Engineer: The target is a lipoprotein-related protein from Budvicia, and the binder is a 64-residue minibinder.
Target sequence: MRFLKVLGSAAVVVSLIGCTTTNDPMADDKLIACAGAVTGNLTYMERMALPDDAVITVNLSDISLADAPATVISSVSFRADGRQVPFNFTLPFASEQVKAAQTIAVSAKITQGDRLLFITTSVNEVLTQGKPSAANLVLERVR
Starting binder sequence: DDEDLVRFFRRKYADMLREIRRILENAGDDDDEDVRSRIRSILKNFRFFRADFEEYYEERRAAA

Co-folded model of the target and the binder:
């Protein structure tokens, strides 16, 4: 059976964002890597509006190596553009990016130009060790 | 602006130490697994925050 070599059904998994990640498409055993997604929302507790040009950045990262920089698996950024918290996000990933990871976490920041307005200050683990594929983030004001 | 970042980091570090002290004071002489587990969680949270914060700080300084 060549089921693994013909993985064209990523669209059936609604919570997943389909992708292909192989650099060897000519192999007779060629397969399309399946993708998943981490979803969630982010907010902060302060009663303040974001400026329209604030940028929200959400990262999905492999943090397995405590004494090394995190490896960013997926990153999304968008402008506030008059919207306010809470913001929903979707962080797609390919399965090979996560299969060897021991600890994966979501983090976020809100910037205006080169100013940091808000940042996550707690670890928000996902995907590994029985953790869900969802995260609800509460960012802390940088003051 | 760098002063705001340093002050924020110092506050988070002091918050961590204050929370650990509070746990140890409430436990008294008890050194059970629940106390150790709570402290490990606090240290884990701070370690990952520090890594994210330092990465942002380094990226910002390189861009300046």
């Amino acid at each position: 059976m060549r089921f693994l070599k013909v993985l064209g059904s990523a669209a059936v998994v609604v919570s997943l964002i389909g992708c292909t990640t192989t650099n060897d498409p000519m192999a007779d055993d060629k397969l399309i890597a399946c993708a998943g997604a981490v979803t969630g929302n982010l907010t902060y507790m302060e009663r303040m509006a974001l400026p329209d040009d604030a940028v929200i950045t959400v990262n999905l990262s492999d943090i397995s190596l405590a004494d090394a920089p995190a490896t960013v698996i997926s990153s999304v950024s968008f402008r506030a553009d008059g919207r306010q918290v809470p913001f929903n996000f979707t962080l797609p990933f390919a399965s090979e990016q996560v299969k060897a990871a021991q600890t994966i976490a979501v983090s976020a920041k809100i910037t205006q130009g080169d100013r940091l307005l808000f940042i996550t200050t707690s670890v928000n683990e996902v995907l590994t060790q029985g953790k869900p594929s969802a995260a609800n983030l509460v960012l802390e004001r940088v003051r | 602006d760098d002063e705001d970042l340093v002050r924020f980091f110092r506050r988070k570090y002091a918050d961590m130490l204050r929370e650990i002290r509070r746990i140890l004071e409430n436990a008294g002489d008890d050194d059970d697994e629940d106390v150790r587990s709570r402290i490990r969680s606090i240290l884990k949270n701070f370690r990952f925050f520090r890594a994210d914060f330092e990465e942002y700080y380094e990226e910002r300084r390189a861009a300046a």

Analyst: Everything here, structures and binding outcomes alike, is computed: a model's score for the interface stands in for binding, and nothing was measured.

Engineer: The starting design is our first template. Is binding lost, kept or gained with proline in place of Leu5 and phenylalanine in place of Lys12, both on the binder's helix 1?

Analyst: Lost: predicted binding declines sharply, so the template stays. In it, Leu5 packs against the target's Leu116, while Lys12 lies over the target's Thr121 and Glu140 and forms a salt bridge with Glu140. The model can't place the variant with confidence, so there are no new contacts to read. A likely reason is that proline disrupts the helix while phenylalanine gives up the charge that pairs with Glu140. The two substitutions can't be separated.

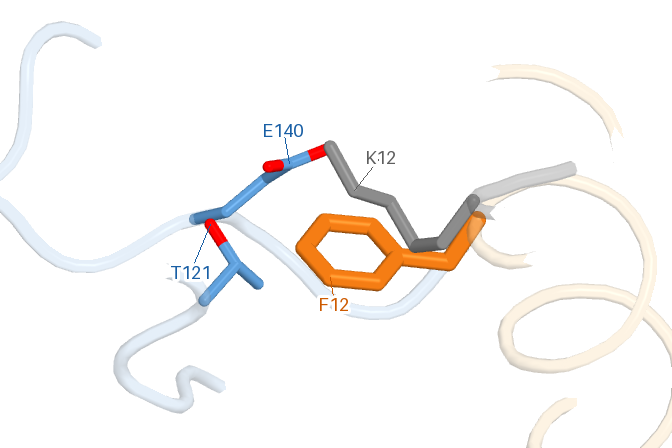
Phenylalanine in place of the binder's Lys12, the new side chain in orange and the old in gray, laid onto the earlier pose beside the target's Thr121 and Glu140 in blue. Each close-up shows one of several predicted models, with close polar atoms joined by dashes; some don't hold up in repeat predictions, and the text doesn't count them.

Engineer: What happens to binding if we go with serine in place of Asp1, in the loop before helix 1, and alanine in place of Leu5?

Analyst: Nothing much; it is predicted to be roughly unchanged, and the template stays. Asp1 sits near the target's Asp114, a like charge, and Ser1 removes that, only grazing the target's Arg115. Ala5 loses the packing on Leu116 and just reaches the target's Val142. Perhaps relief from repulsion offsets the lost packing, but the pair doesn't let us check.

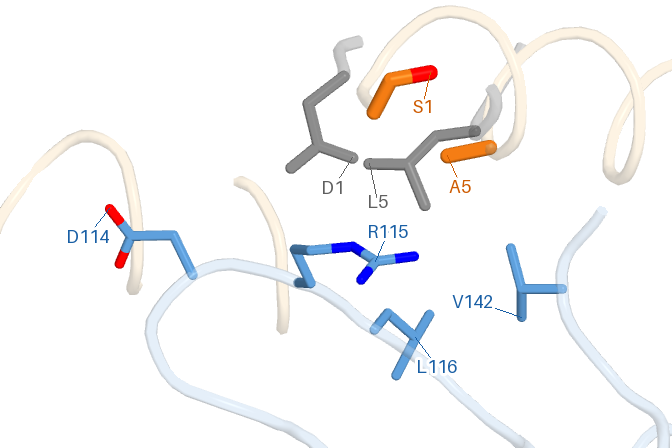
Serine in place of Asp1 and alanine in place of Leu5, with the target's Asp114, Arg115, Leu116 and Val142.

Engineer: Say what methionine in place of Lys44 and arginine in place of Glu55, both on helix 2, do to the interaction with the target.

Analyst: They tighten it, by prediction, and both are carried into a new template. That isn't obvious at position 44, where Lys44's salt bridge with the target's Glu125 gives way to light touches on Val123 and Glu125. Glu55 had no steady contact; Arg55 lightly meets the target's Asn59, Ser61, Ala70 and Val72, probably because it is longer. Elsewhere, the binder's Tyr56 now packs on the target's Thr111 and its Arg60 on Asp114. Which substitution helps is unresolved.

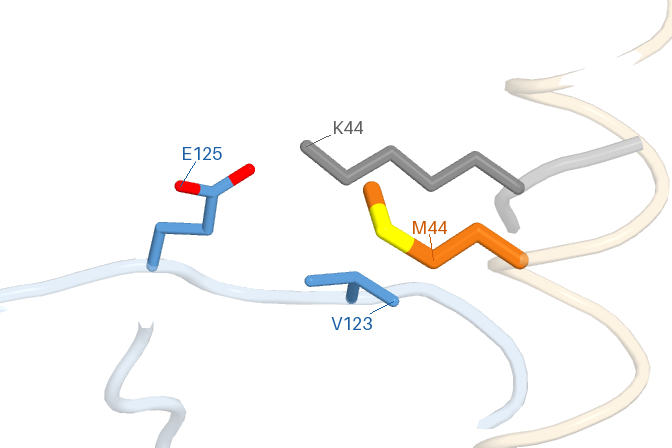
Methionine in place of Lys44, with the target's Val123 and Glu125.

Engineer: Compared with this template, has binding improved with proline in place of Lys12 and leucine in place of Arg60, near the end of helix 2?

Analyst: No, predicted binding falls a long way, and the template stays. Lys12 has its salt bridge with the target's Glu140, and Arg60 packs on the target's Asp114 and hydrogen-bonds to its backbone. The variant has no reliable predicted pose. Both substitutions remove a positive charge beside a target acid, and proline is also a poor fit within a helix; either could be responsible.

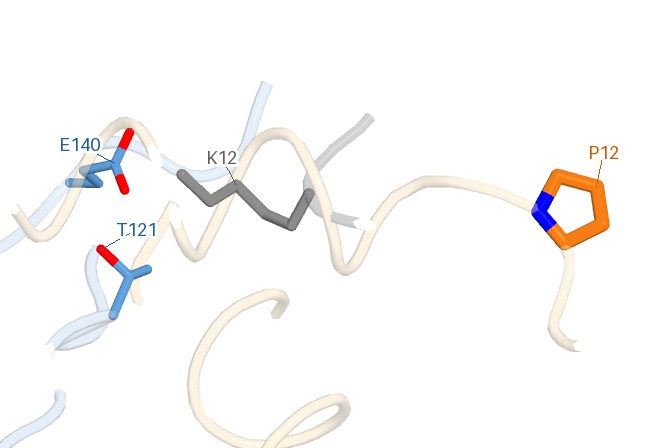
Proline in place of Lys12, laid onto the earlier pose, with the target's Thr121 and Glu140.

Engineer: Is it a favourable change to put tyrosine in place of Arg47 and leucine in place of Tyr56, both on helix 2?

Analyst: Unfavourable, and strongly so by prediction; the template is kept. Arg47 only skims the target's Ala66 and Asp67. Tyr56 does more: it packs on the target's Lys109, Thr111 and Leu116 and hydrogen-bonds to the backbone of Asp114 and Leu116. Leucine can't make side-chain hydrogen bonds, which may explain much of the loss, but the model gives no dependable pose and Tyr47 isn't isolated.

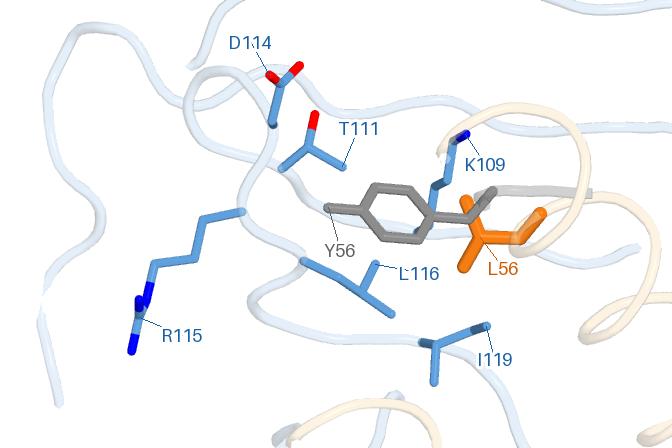
Leucine in place of Tyr56, with the target's Lys109, Thr111, Asp114, Arg115, Leu116 and Ile119.

Engineer: Give me your best estimate: do leucine in place of Phe53 and histidine in place of Tyr56, neighbours on helix 2, strengthen, weaken or preserve binding?

Analyst: They strengthen it, by this estimate, and by a large margin. Both enter the new template. Phe53 packed on the target's Leu116; Leu53 touches Leu116 and Ile119 only lightly. His56 keeps the packing on Leu116 and hydrogen-bonds to the target's Lys109, but gives up Tyr56's contact with Thr111 and its backbone hydrogen bonds. The binder's Asp4 also gains a salt bridge with the target's Arg115. That new charge pairing may contribute, though the contacts don't fully account for so large a gain.

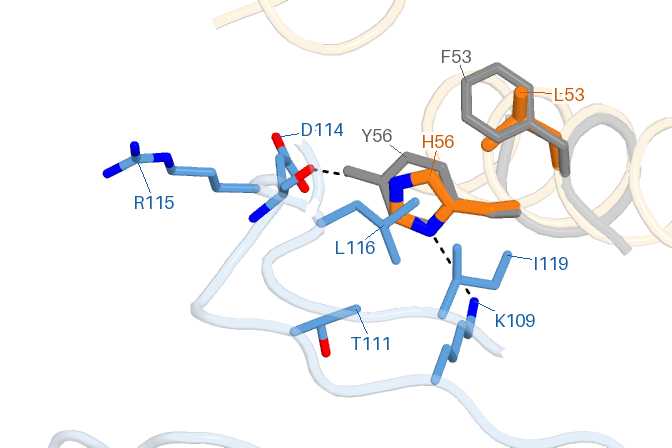
Histidine in place of Tyr56 and leucine in place of Phe53, with the target's Lys109, Thr111, Asp114, Arg115, Leu116 and Ile119.

Engineer: Is binding lost, kept or gained with asparagine in place of Phe48 and arginine in place of Leu53?

Analyst: Lost, with a steep predicted decline; the template stays. Phe48, on helix 2, packs on the target's Ile63, Ala105, Ser107 and Val123, a largely nonpolar patch. Asparagine is smaller and polar, so it probably can't fill that role. Arg53 also places a charge near Leu116 and Ile119. No confident placement emerges, and the blame can't be divided.

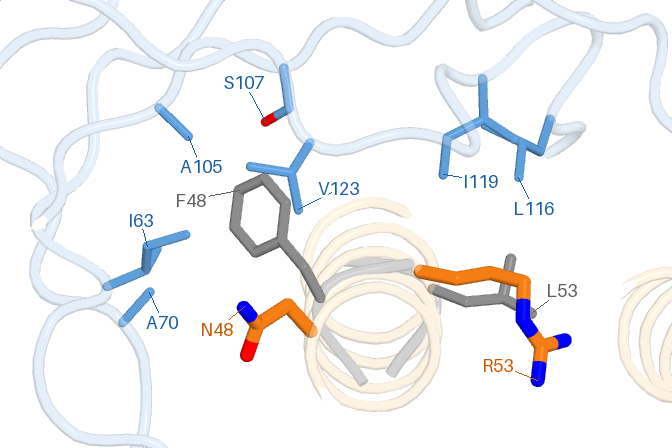
Asparagine in place of Phe48 and arginine in place of Leu53, laid onto the earlier pose, with the target's Ile63, Ala70, Ala105, Ser107, Leu116, Ile119 and Val123.

Engineer: What happens to binding if we go with glutamine in place of Asp4 and tryptophan in place of Phe8, both on helix 1?

Analyst: It gets weaker, by prediction, so neither is adopted. Phe8 packs on the target's Ile119, Thr121, Glu140, Arg141 and Val142. Trp8 keeps most of that, adds Arg143 and a hydrogen bond to the backbone of Arg141, but loses Glu140. Gln4 packs on Arg143 yet, being uncharged, can't keep Asp4's salt bridge with Arg115. That lost pairing is a plausible cause, though the bulkier Trp8 could matter too.

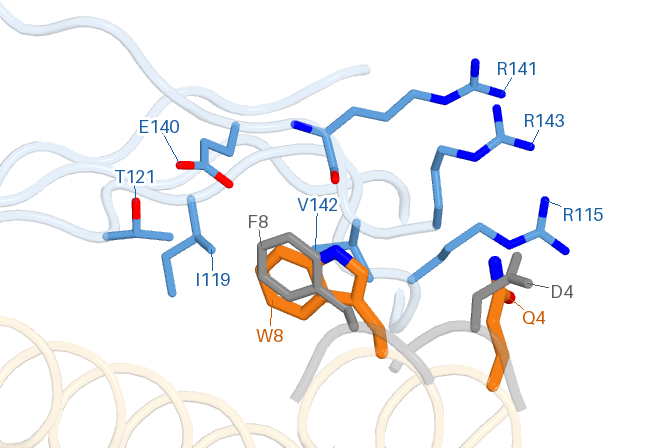
Tryptophan in place of Phe8 and glutamine in place of Asp4, with the target's Arg115, Ile119, Thr121, Glu140, Arg141, Val142 and Arg143.

Engineer: Say what valine in place of Phe8 and glutamate in place of Arg60 do to the interaction with the target.

Analyst: They loosen it severely in the model, and the template stands. Valine offers much less surface than Phe8 for the same target patch, and Glu60 would put a negative charge where Arg60 packs on the target's Asp114. Either could hurt. The predicted pose is too uncertain to say which does.

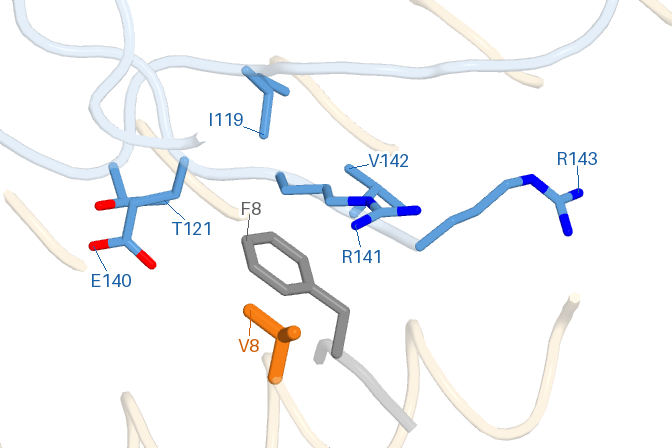
Valine in place of Phe8, with the target's Ile119, Thr121, Glu140, Arg141, Val142 and Arg143.

Engineer: Compared with the template, has binding improved with leucine in place of Asp52, on helix 2?

Analyst: Yes, predicted binding improves, and Leu52 joins the template. Asp52 hydrogen-bonds to the target's Ser107; Leu52 packs on that same serine instead. This is a lone substitution, so the gain belongs to it. A probable reason is that a nonpolar side chain suits this spot better than a charged one, even at the price of a hydrogen bond.

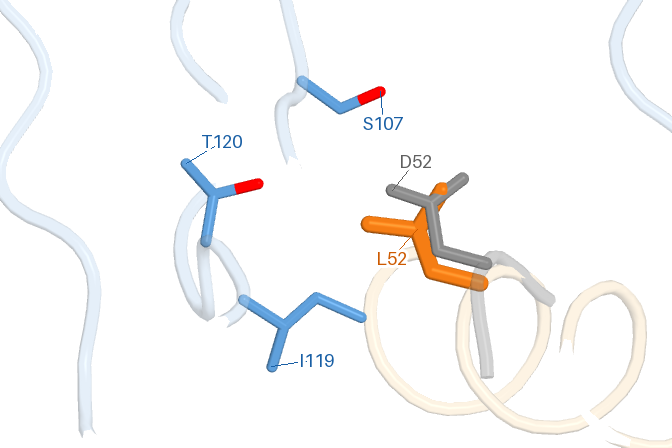
Leucine in place of Asp52, with the target's Ser107, Ile119 and Thr120.

Engineer: Is tyrosine in place of Phe8, on its own, a favourable change for binding the target?

Analyst: Unfavourable, by prediction, and Phe8 stays. Tyr8 still packs on the target's Ile119 and Val142 and gains a hydrogen bond to Glu140, but its packing on Thr121 goes. The binder's Asp1 also loses contact with Arg115. The added hydroxyl apparently costs more in packing than its hydrogen bond returns.

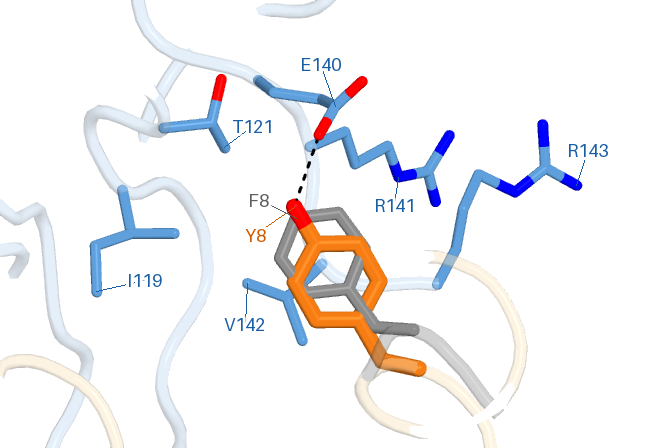
Tyrosine in place of Phe8, with the target's Ile119, Thr121, Glu140, Arg141, Val142 and Arg143.

Engineer: What is your best estimate for glutamate in place of Phe8 together with lysine in place of Arg11, one turn along helix 1: stronger, weaker or preserved?

Analyst: Much weaker, by this estimate, and the template is unchanged. Glu8 would bring a negative charge close to the target's Glu140 and lose the aromatic packing, a likely problem. Arg11 hydrogen-bonds to the backbone of the target's Arg143; whether Lys11 could do the same is unknown, since the variant has no trustworthy pose.

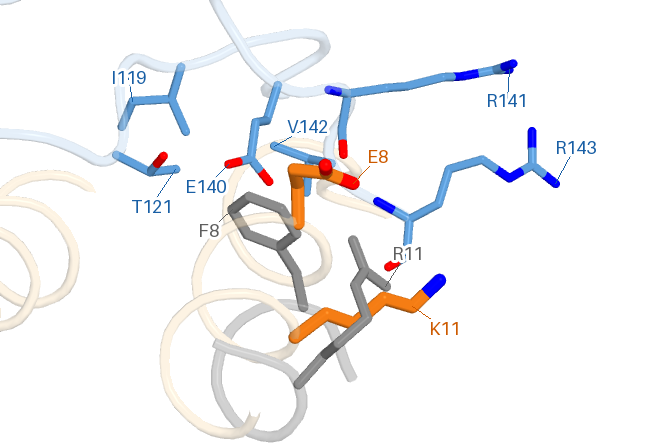
Glutamate in place of Phe8 and lysine in place of Arg11, laid onto the earlier pose, with the target's Ile119, Thr121, Glu140, Arg141, Val142 and Arg143.

Engineer: Is binding lost, kept or gained with isoleucine in place of Leu5 and aspartate in place of Lys12?

Analyst: Lost, again by a wide predicted margin, so both are dropped. Asp12 reverses the charge that pairs with the target's Glu140, so repulsion probably replaces attraction. Ile5 is close in size and character to Leu5, which packs on Leu116, and so looks the less likely culprit, but the model settles on no clear pose and the pair isn't separated.

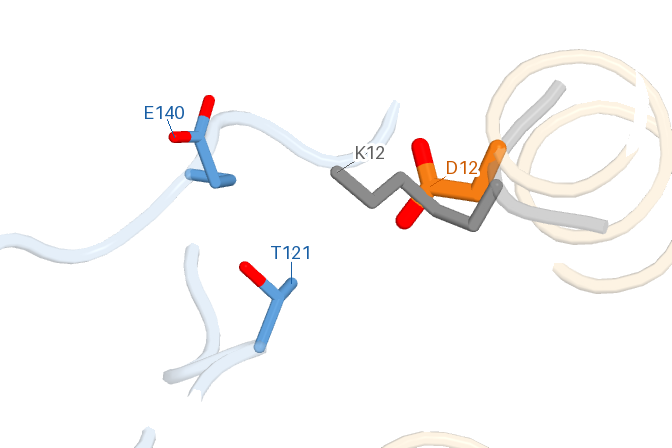
Aspartate in place of Lys12, with the target's Thr121 and Glu140.

Engineer: What happens to binding if we go with aspartate in place of Asn45 and valine in place of Tyr57, both on helix 2?

Analyst: It improves, by prediction, and both substitutions enter the template. Asp45 keeps Asn45's hydrogen bond to the backbone of the target's Val123, while its packing moves from Val123 to Ser122. Position 57 has no steady target contact before or after. The contacts barely change, so they don't explain the gain or say which substitution brings it.

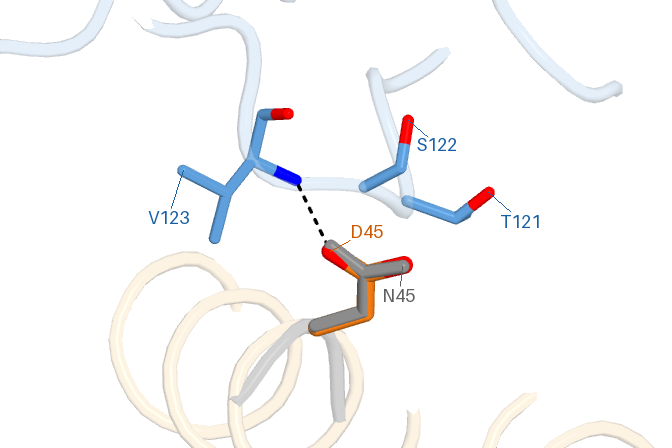
Aspartate in place of Asn45, with the old binder laid onto the new pose and the target's Thr121, Ser122 and Val123.

Engineer: Say what proline in place of Asp45 and arginine in place of Phe49, also on helix 2, do to the interaction.

Analyst: They loosen it drastically in the model; the template holds. Proline can't supply Asp45's side-chain hydrogen bond to Val123's backbone, and it tends to break helices. Arg49 replaces an aromatic ring that packs on the target's Thr121. With no reliable pose, the shares of blame stay open.

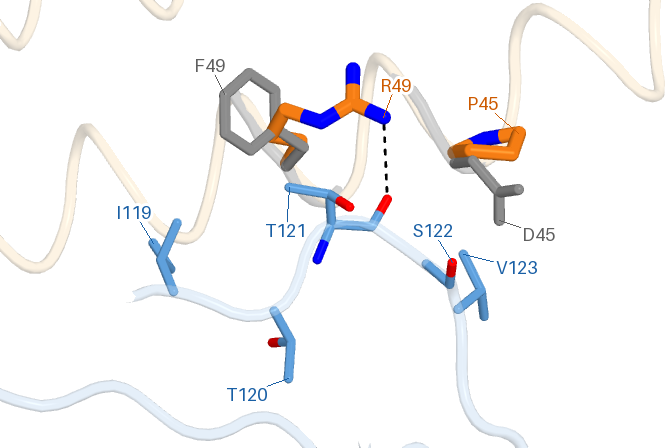
Proline in place of Asp45 and arginine in place of Phe49, with the target's Ile119, Thr120, Thr121, Ser122 and Val123.

Engineer: Compared with the template, has binding improved with glutamine in place of His56 alone?

Analyst: No, predicted binding declines, and His56 stays. Gln56 retains the hydrogen bond to the target's Lys109 and the packing on Leu116, but loses the one to Asp114's backbone. Asp4's salt bridge with Arg115 disappears too. Those lost polar contacts are the likely reason.

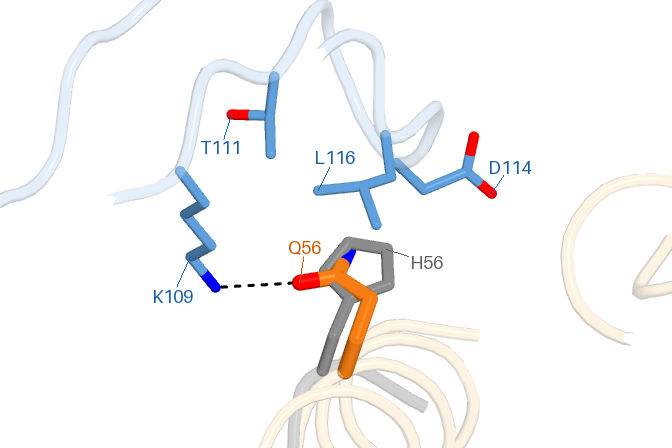
Glutamine in place of His56, with the target's Lys109, Thr111, Asp114 and Leu116.

Engineer: So which design is the overall best?

Analyst: The template carrying Met44, Asp45, Leu52, Leu53, Arg55, His56 and Val57, predicted to bind far better than the start.
Final binder sequence: DDEDLVRFFRRKYADMLREIRRILENAGDDDDEDVRSRIRSILMDFRFFRALLERHVEERRAAA

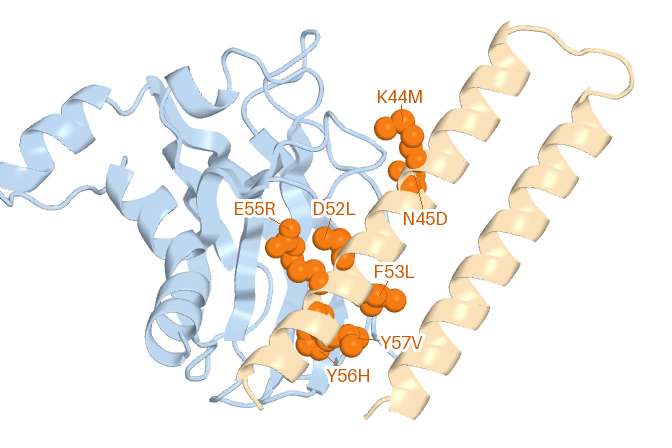
The whole final complex, target in pale blue and binder in pale orange, with the side chains that differ from the start as orange spheres.

Engineer: What does this target want from a binder?

Analyst: The predictions favor an aromatic anchor on each helix. Phe8 covers the patch around Ile119, Thr121 and Val142: tyrosine alone is worse, and tryptophan, valine and glutamate all fare worse alongside partners. On helix 2, Phe48 and Phe49 fill similar packing roles, though each was replaced only as part of a pair.

Charge should complement the target. Keep a positive side chain at 12, facing Glu140, and at 60, beside Asp114; every replacement tried there does badly, always in company. Asp4 pairs with Arg115. At 56, histidine is favored over glutamine, and keeping its polar contacts with Lys109 and Asp114 seems worthwhile. At 52, leucine beats aspartate outright. Asp45 and Arg55 come from favorable pairs, so their own worth is less certain, as is the need for Leu5, since the pair containing alanine there breaks even.

Avoid proline within the helices, acids facing Glu140 or Asp114, and small or polar stand-ins for the phenylalanines. These are predicted preferences; whether any of these designs really binds is unknown.